Designing a minibinder against Leptospira GroES

A leucine on a strand near the C-terminus of the target lies at the centre of this site, with a proline nearby and several acidic residues around the edge. The target is the co-chaperonin GroES from Leptospira borgpetersenii serovar Hardjo-bovis, and the binder is an 84-residue minibinder that meets it with two helices.

Target sequence: MASIKPLGDRVLVEPRQEAEEKIGSIFVPDTAKEKPQEGKVVEIGSGKYEDGKLVPLEVKVGDTVLYGKYSGTEIKSEGKEYLIIRESDILAVVKK

Starting binder sequence: SLAARAAVRAFVREATRTFKWYLRRYIAEGELTPERYEDLREALVRGIRRSVRKRIRSPRARRRLFREGVRKLDAGGEEVLREQ

Folding the sequences together gives this model.
Amino acid sequence: MASIKPLGDRVLVEPRQEAEEKIGSIFVPDTAKEKPQEGKVVEIGSGKYEDGKLVPLEVKVGDTVLYGKYSGTEIKSEGKEYLIIRESDILAVVKK
Amino acid sequence: SLAARAAVRAFVREATRTFKWYLRRYIAEGELTPERYEDLREALVRGIRRSVRKRIRSPRARRRLFREGVRKLDAGGEEVLREQ
């Protein structure tokens, strides 16, 4: 089974399902309405060249990351949804 | 450049919104601890530093935008705590 390998400074993320809290029909402040997105890193690129040297990513496979709702590009593989996102668009790495 | 600085500030706004959202959730669920506050804060501060480093070349501008970003993040956290 072939895995998707992101290139460069890109990271393959599996979005976490059922992490959102529903507010129903009640309107709440904007900060409460904008749930951040969570996902698990399943693959990482080899890094990006800076000053002629390969700089590996800070993010590692297995990390949980936070990212914005409209970050990255969605991709489906074998019935599962993934996201390809640049490391620079990751808001935070949350350790398990 | 102007575009790069705007991108950093947009990232900081998203980081601050994320911080406040999780803090409010932790408080509502009775799960906020000093450790969880600091762990999330540090993770977002590292994100701000990464955003600045990736987008800004000038060392002086990097320092200024990083400090500005951290101040905004911390103000957001304090705002949530005051709501209690």

That leucine is target Leu91, and the binder's Phe11 and Glu14 (helix 1) and Leu44 (helix 2) all rest against it. Further along helix 1, binder Thr18, Trp21 and Tyr22 gather around target Pro36. On helix 2, binder Arg50, Arg53 and Arg55 form salt bridges with target Glu58, Glu50 and Asp89, respectively.

All structures and binding outcomes here are computed, and none has been measured. Each mutant is made from the running best, initially the starting design, and compared with it.

Mutant 1. T18I/R24S is predicted to weaken binding to the target. On binder helix 1, Ile18 keeps the threonine's contact with target Pro36 and also reaches Leu91, while Ser24 gives up the arginine's light touch on target Thr31. The added nonpolar contact does not yield a net gain, but either swap could be responsible, and neither is kept.

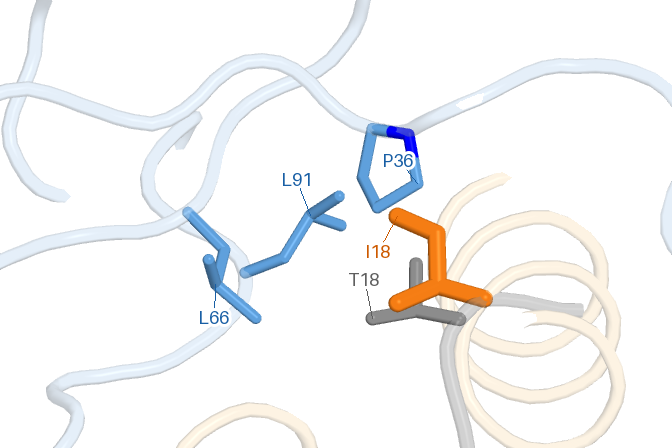
T18I near target Pro36, Leu66 and Leu91, with the old side chain in gray, the new one in orange and target residues in blue. The close-ups each come from a single predicted structure, whose polar contacts are dashed; the text follows the consensus of the predictions, so the two can differ.

Mutant 2. The W21L variant shows essentially unchanged binding in the prediction. Binder Trp21 lies across target Glu34, Lys35 and Pro36, and the smaller leucine loses only Lys35. Elsewhere, binder Thr18 gains target Leu91, binder Arg50 leaves target Glu87, and binder Arg25 approaches the like-charged target Arg16. A medium-sized hydrophobic side chain seems sufficient here, but with no gain, Trp21 stays.

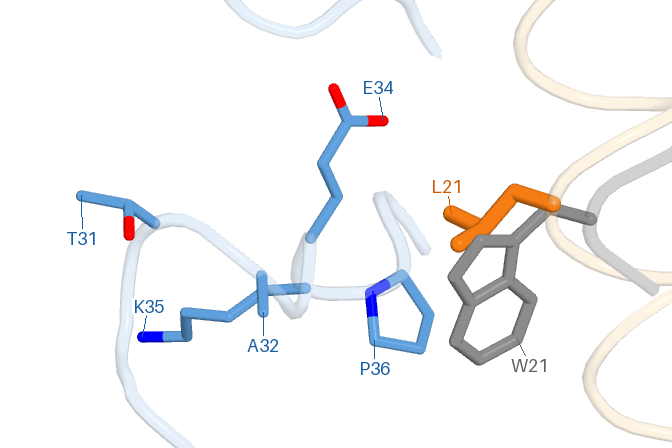
W21L beside target Thr31, Glu34, Lys35 and Pro36.

Mutant 3. Consider L44V, which is expected to worsen binding. Binder Leu44 sits against target Leu91 and Ala92, whereas the valine mutant cannot be placed reliably on the target, so its contacts are unknown. Valine is shorter and less suited to a helix, and it may fail to reach the strand. The swap is dropped.

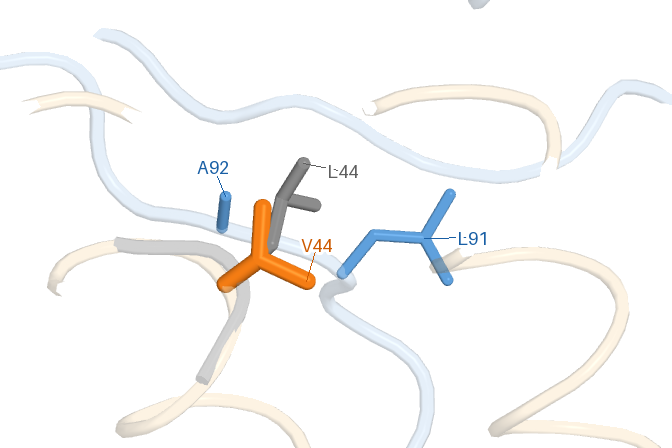
L44V with target Leu91 and Ala92.

Mutant 4. For F11V, the computed effect on binding is unfavorable. The ring of binder Phe11 covers target Asp89, Ile90 and Leu91, while valine only grazes Ser88, Asp89 and Leu91. Binder Arg55 gains packing and a hydrogen bond with target Ser88, but binder Leu44 loses target Ala92. Valine probably leaves too much of the ring's space empty, and Phe11 stays.

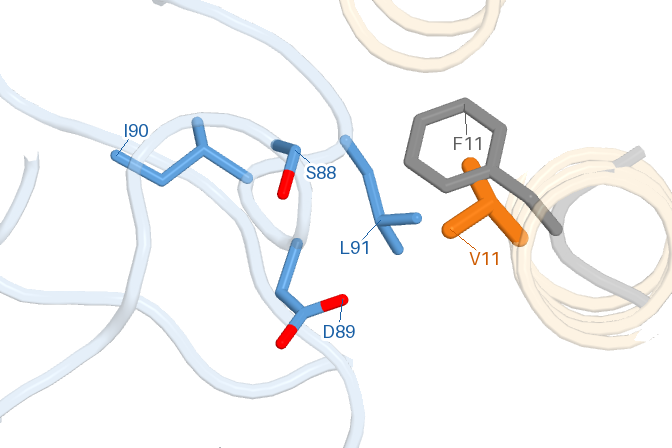
F11V beside target Ser88, Asp89, Ile90 and Leu91.

Mutant 5. Once R50H is introduced, the modelled interaction with the target weakens. Binder Arg50 pairs with target Glu58, leans on Glu87 and hydrogen-bonds to the backbone of Ile90. Histidine retains only the Glu87 contact, and binder Leu44 again loses target Ala92. Being shorter and mostly uncharged, histidine likely cannot supply either polar link, so Arg50 is retained.

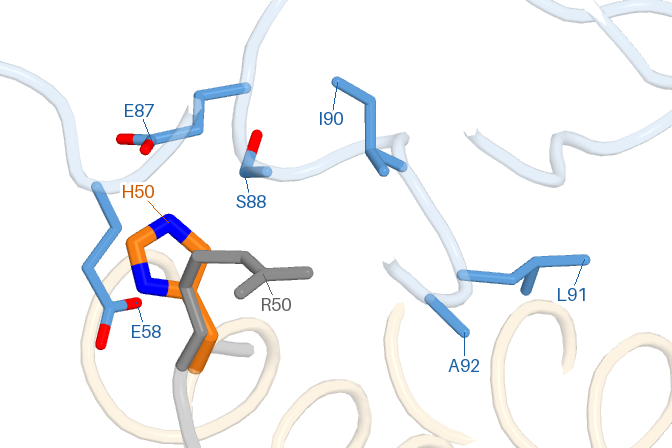
R50H among target Glu58, Glu87 and Ile90.

Mutant 6. The swap is L44F, and the prediction is improved binding relative to the running best. Binder Phe44 meets the same target residues as leucine did, Leu91 and Ala92, so new partners do not explain the gain. A broad, rigid ring may simply cover this nonpolar patch more fully. This mutant becomes the running best.

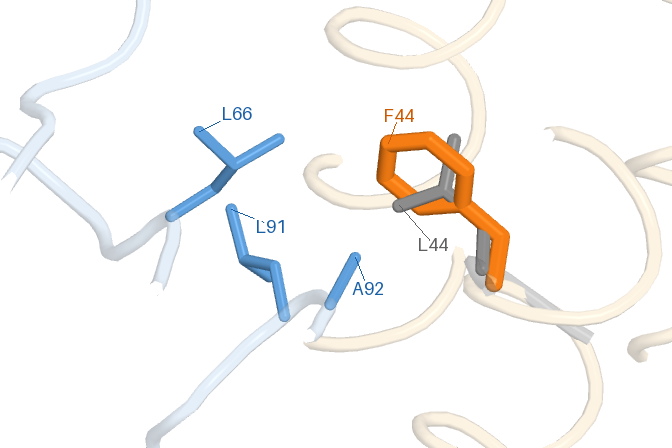
L44F with target Leu66, Leu91 and Ala92.

Mutant 7. A3P leaves predicted binding about the same. Binder position 3, at the start of helix 1, makes no lasting contact with the target as either residue. Proline usually disrupts helices but is often tolerated in the first turn, which may apply here. The swap is not carried forward.

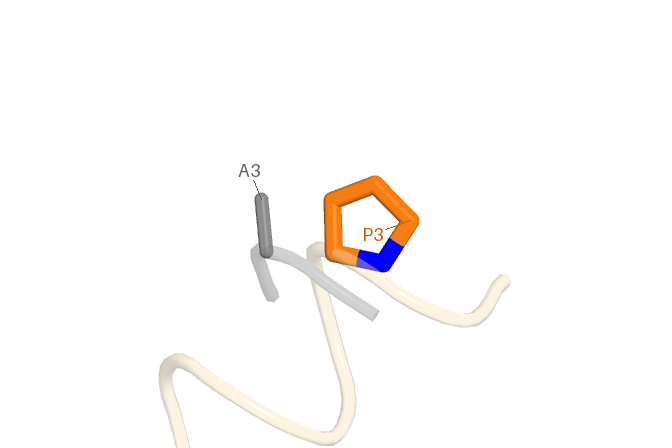
A3P on the binder, with no target residue close enough to be drawn.

Mutant 8. The A15T variant shows poorer computed binding. Both alanine and threonine at this helix 1 position only brush target Leu91, and binder Phe44 gains target Leu66, so the contacts do not explain the loss. A polar, beta-branched side chain may fit badly beside the hydrophobic cluster or strain the helix. Binder Ala15 stays.

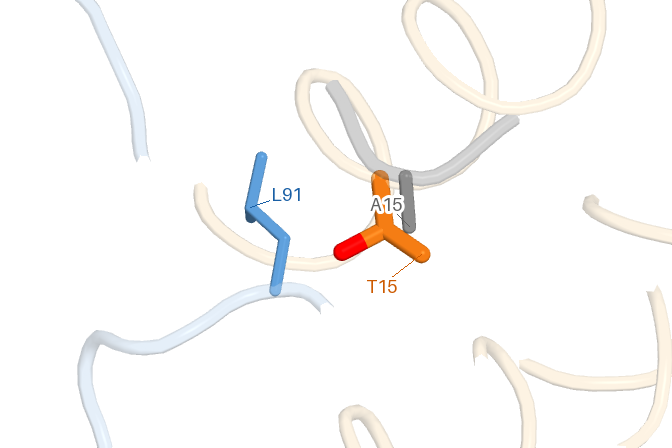
A15T next to target Leu91.

Mutant 9. Consider E29A, which is expected to leave binding much as it is. Neither glutamate nor alanine at this position on binder helix 1 engages the target consistently, so the charge probably matters little to the interface. The running best is unchanged.

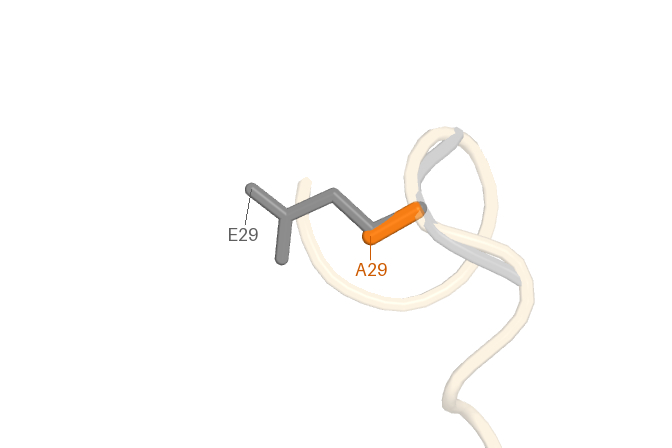
E29A on the binder, with no target residue within drawing range.

Mutant 10. For F11L/A43G, the predicted effect on binding is strongly unfavorable. Binder Leu11 holds target Asp89 and Leu91 but loses Ile90. On helix 2, Gly43 skims target Leu91, Ala92 and Val93 just as alanine did. Losing the ring and loosening the helix with glycine could both contribute, but their shares cannot be separated. Both are discarded.

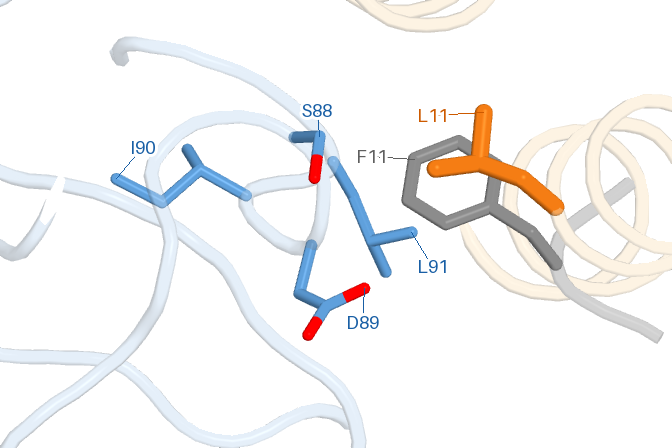
F11L beside target Ser88, Asp89, Ile90 and Leu91.

Mutant 11. Once F11L/E14L is introduced, the modelled interaction weakens. Binder Leu11 again misses target Ile90, binder Leu14 takes over the glutamate's contact with target Leu91, and binder Phe44 gains target Leu66. Its presence in two losing pairs casts suspicion on F11L, though neither pair isolates it. The running best still carries only L44F.

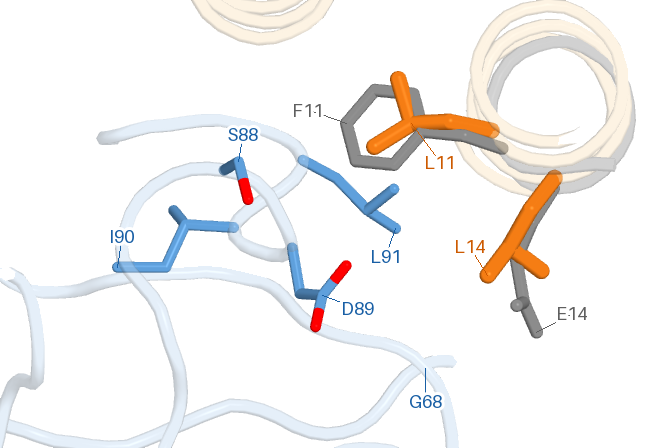
F11L/E14L with target Gly68, Asp89, Ile90 and Leu91.

Mutant 12. The swap is F44M, and predicted binding is greatly weakened relative to the running best. Where the binder's ring presses on target Leu91 and Ala92, methionine hardly reaches them, and binder Trp21 also loses target Glu34. Taken with valine and leucine, this suggests that hydrophobicity alone is not enough and that breadth and rigidity matter. Phe44 stays.

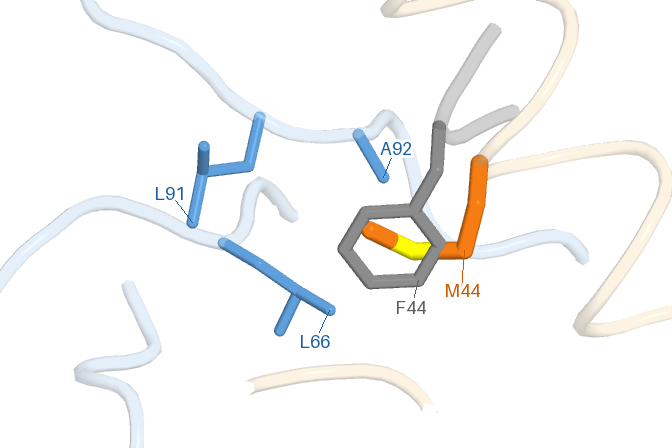
F44M with target Leu66, Leu91 and Ala92.

Mutant 13. E14Q/Y22K is predicted to strengthen binding to the target. Binder Gln14 keeps the contact with target Leu91. Binder Lys22 stays against target Leu66 but gives up the tyrosine's packing with Pro36 and hydrogen bond to Glu38, so the contacts do not account for the gain. Both swaps make the binder more positive, which may suit this acidic site, but neither can be credited alone. Both enter the running best.

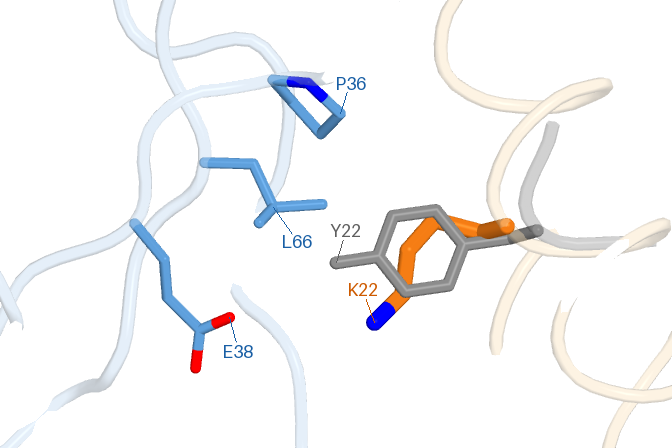
Y22K near target Pro36, Glu38 and Leu66.

Mutant 14. The K54A variant shows better modelled binding. On binder helix 2, Lys54 lies against target Ser88 without forming a salt bridge, and alanine makes only glancing contact there. Alanine may steady the helix or spare the cost of confining an unpaired charge, so more positive charge is apparently not helpful everywhere. K54A joins the running best.

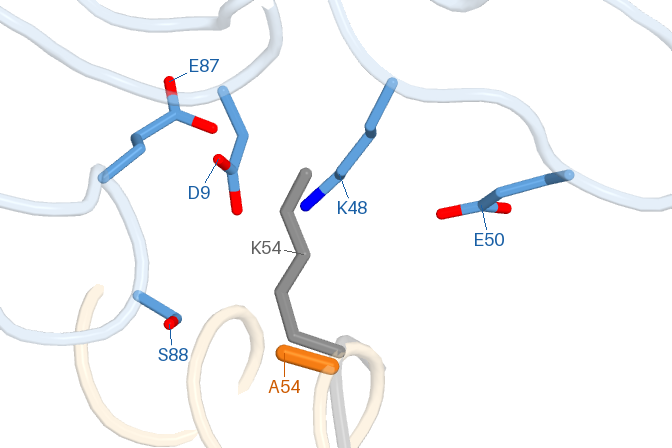
K54A near target Lys48, Glu50, Glu87 and Ser88.

Mutant 15. Consider F11H/R46A, which is expected to leave binding roughly unchanged. Binder His11 keeps target Leu91 but loses Asp89 and Ile90, and Ala46 on helix 2 removes a salt bridge to target Glu58. That bridge may be dispensable because binder Arg50 pairs with the same glutamate. Neither swap is adopted.

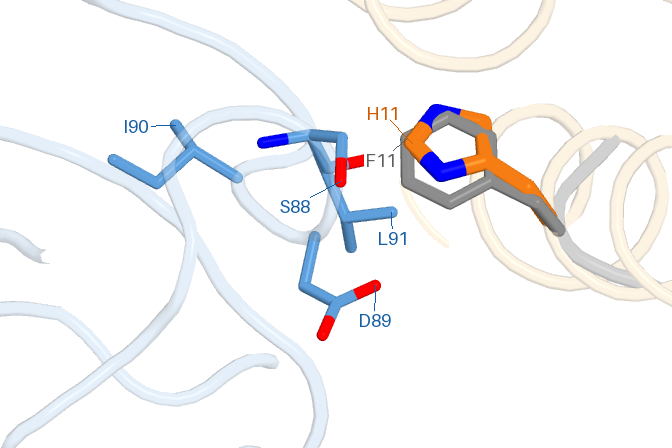
F11H beside target Ser88, Asp89, Ile90 and Leu91.

Mutant 16. For F11H alone, the computed effect on binding is about nil. Binder His11 again retains only target Leu91, so lost contact with Ile90 cannot by itself explain the valine and leucine mutants. A flat aromatic ring may be what counts, although those mutants were built on earlier designs. The result also supports R46A being close to neutral. Phe11 stays.

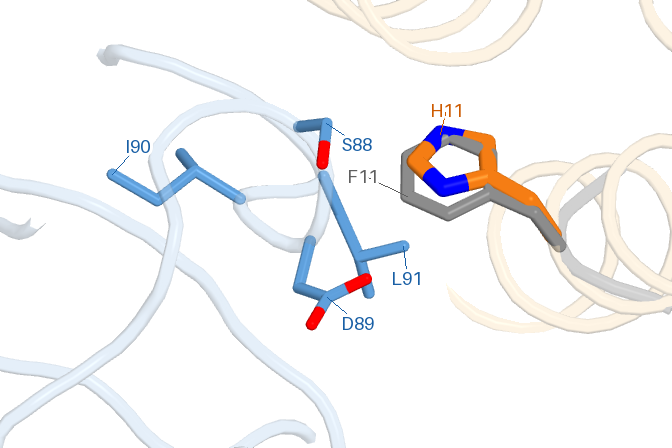
F11H with target residues Ser88 through Leu91.

Mutant 17. Once F11H/E29A is introduced, the predicted interaction persists largely unaltered. Binder His11 rests on target Leu91 alone, and binder position 29 remains out of steady contact. Two swaps that are each about neutral stay so together, and neither is kept.

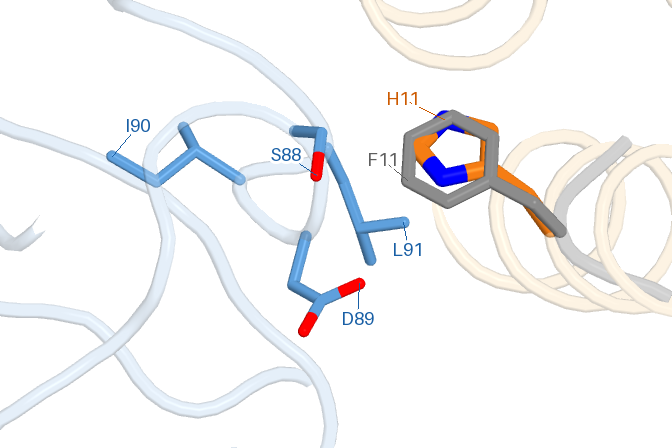
F11H near target Ser88, Asp89, Ile90 and Leu91.

The best design overall is mutant 14, which carries E14Q/Y22K/L44F/K54A. It is predicted to bind far better than the starting design, and its interface is modelled with confidence.

Final binder sequence: SLAARAAVRAFVRQATRTFKWKLRRYIAEGELTPERYEDLREAFVRGIRRSVRARIRSPRARRRLFREGVRKLDAGGEEVLREQ

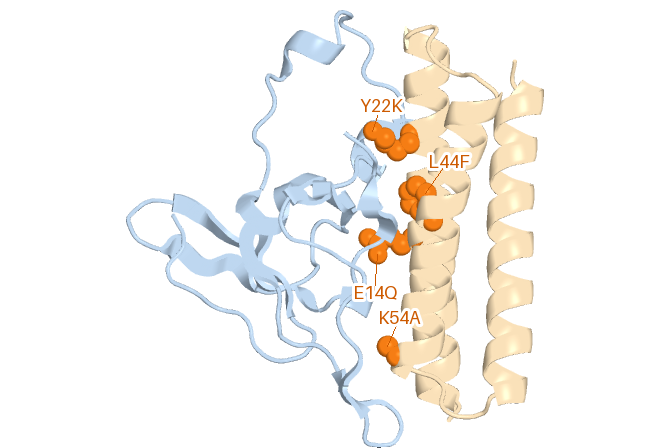
The final complex, with the target in pale blue, the binder in pale orange and the side chains of E14Q/Y22K/L44F/K54A as orange spheres.

The predictions favor a binder that surrounds target Leu91 with rings. Phenylalanine is the best residue tried at binder position 44, and phenylalanine or histidine serves at position 11, with a small alanine at 15. Around target Pro36, binder Thr18 and a hydrophobic residue at 21, tryptophan or leucine, supply a second patch of packing.

At the acidic edge, the predictions favor arginine at binder position 50, where it reaches both target Glu58 and the Ile90 backbone. Binder Arg53 and Arg55 keep their salt bridges but are untested, while Arg46 appears dispensable. The binder also fares better with Gln14 and Lys22 as a pair, and with alanine at 54. The binder swaps to avoid, by these predictions, are valine or methionine at 44, valine and probably leucine at 11, threonine at 15, histidine at 50, and the pairs T18I/R24S, F11L/E14L and especially F11L/A43G.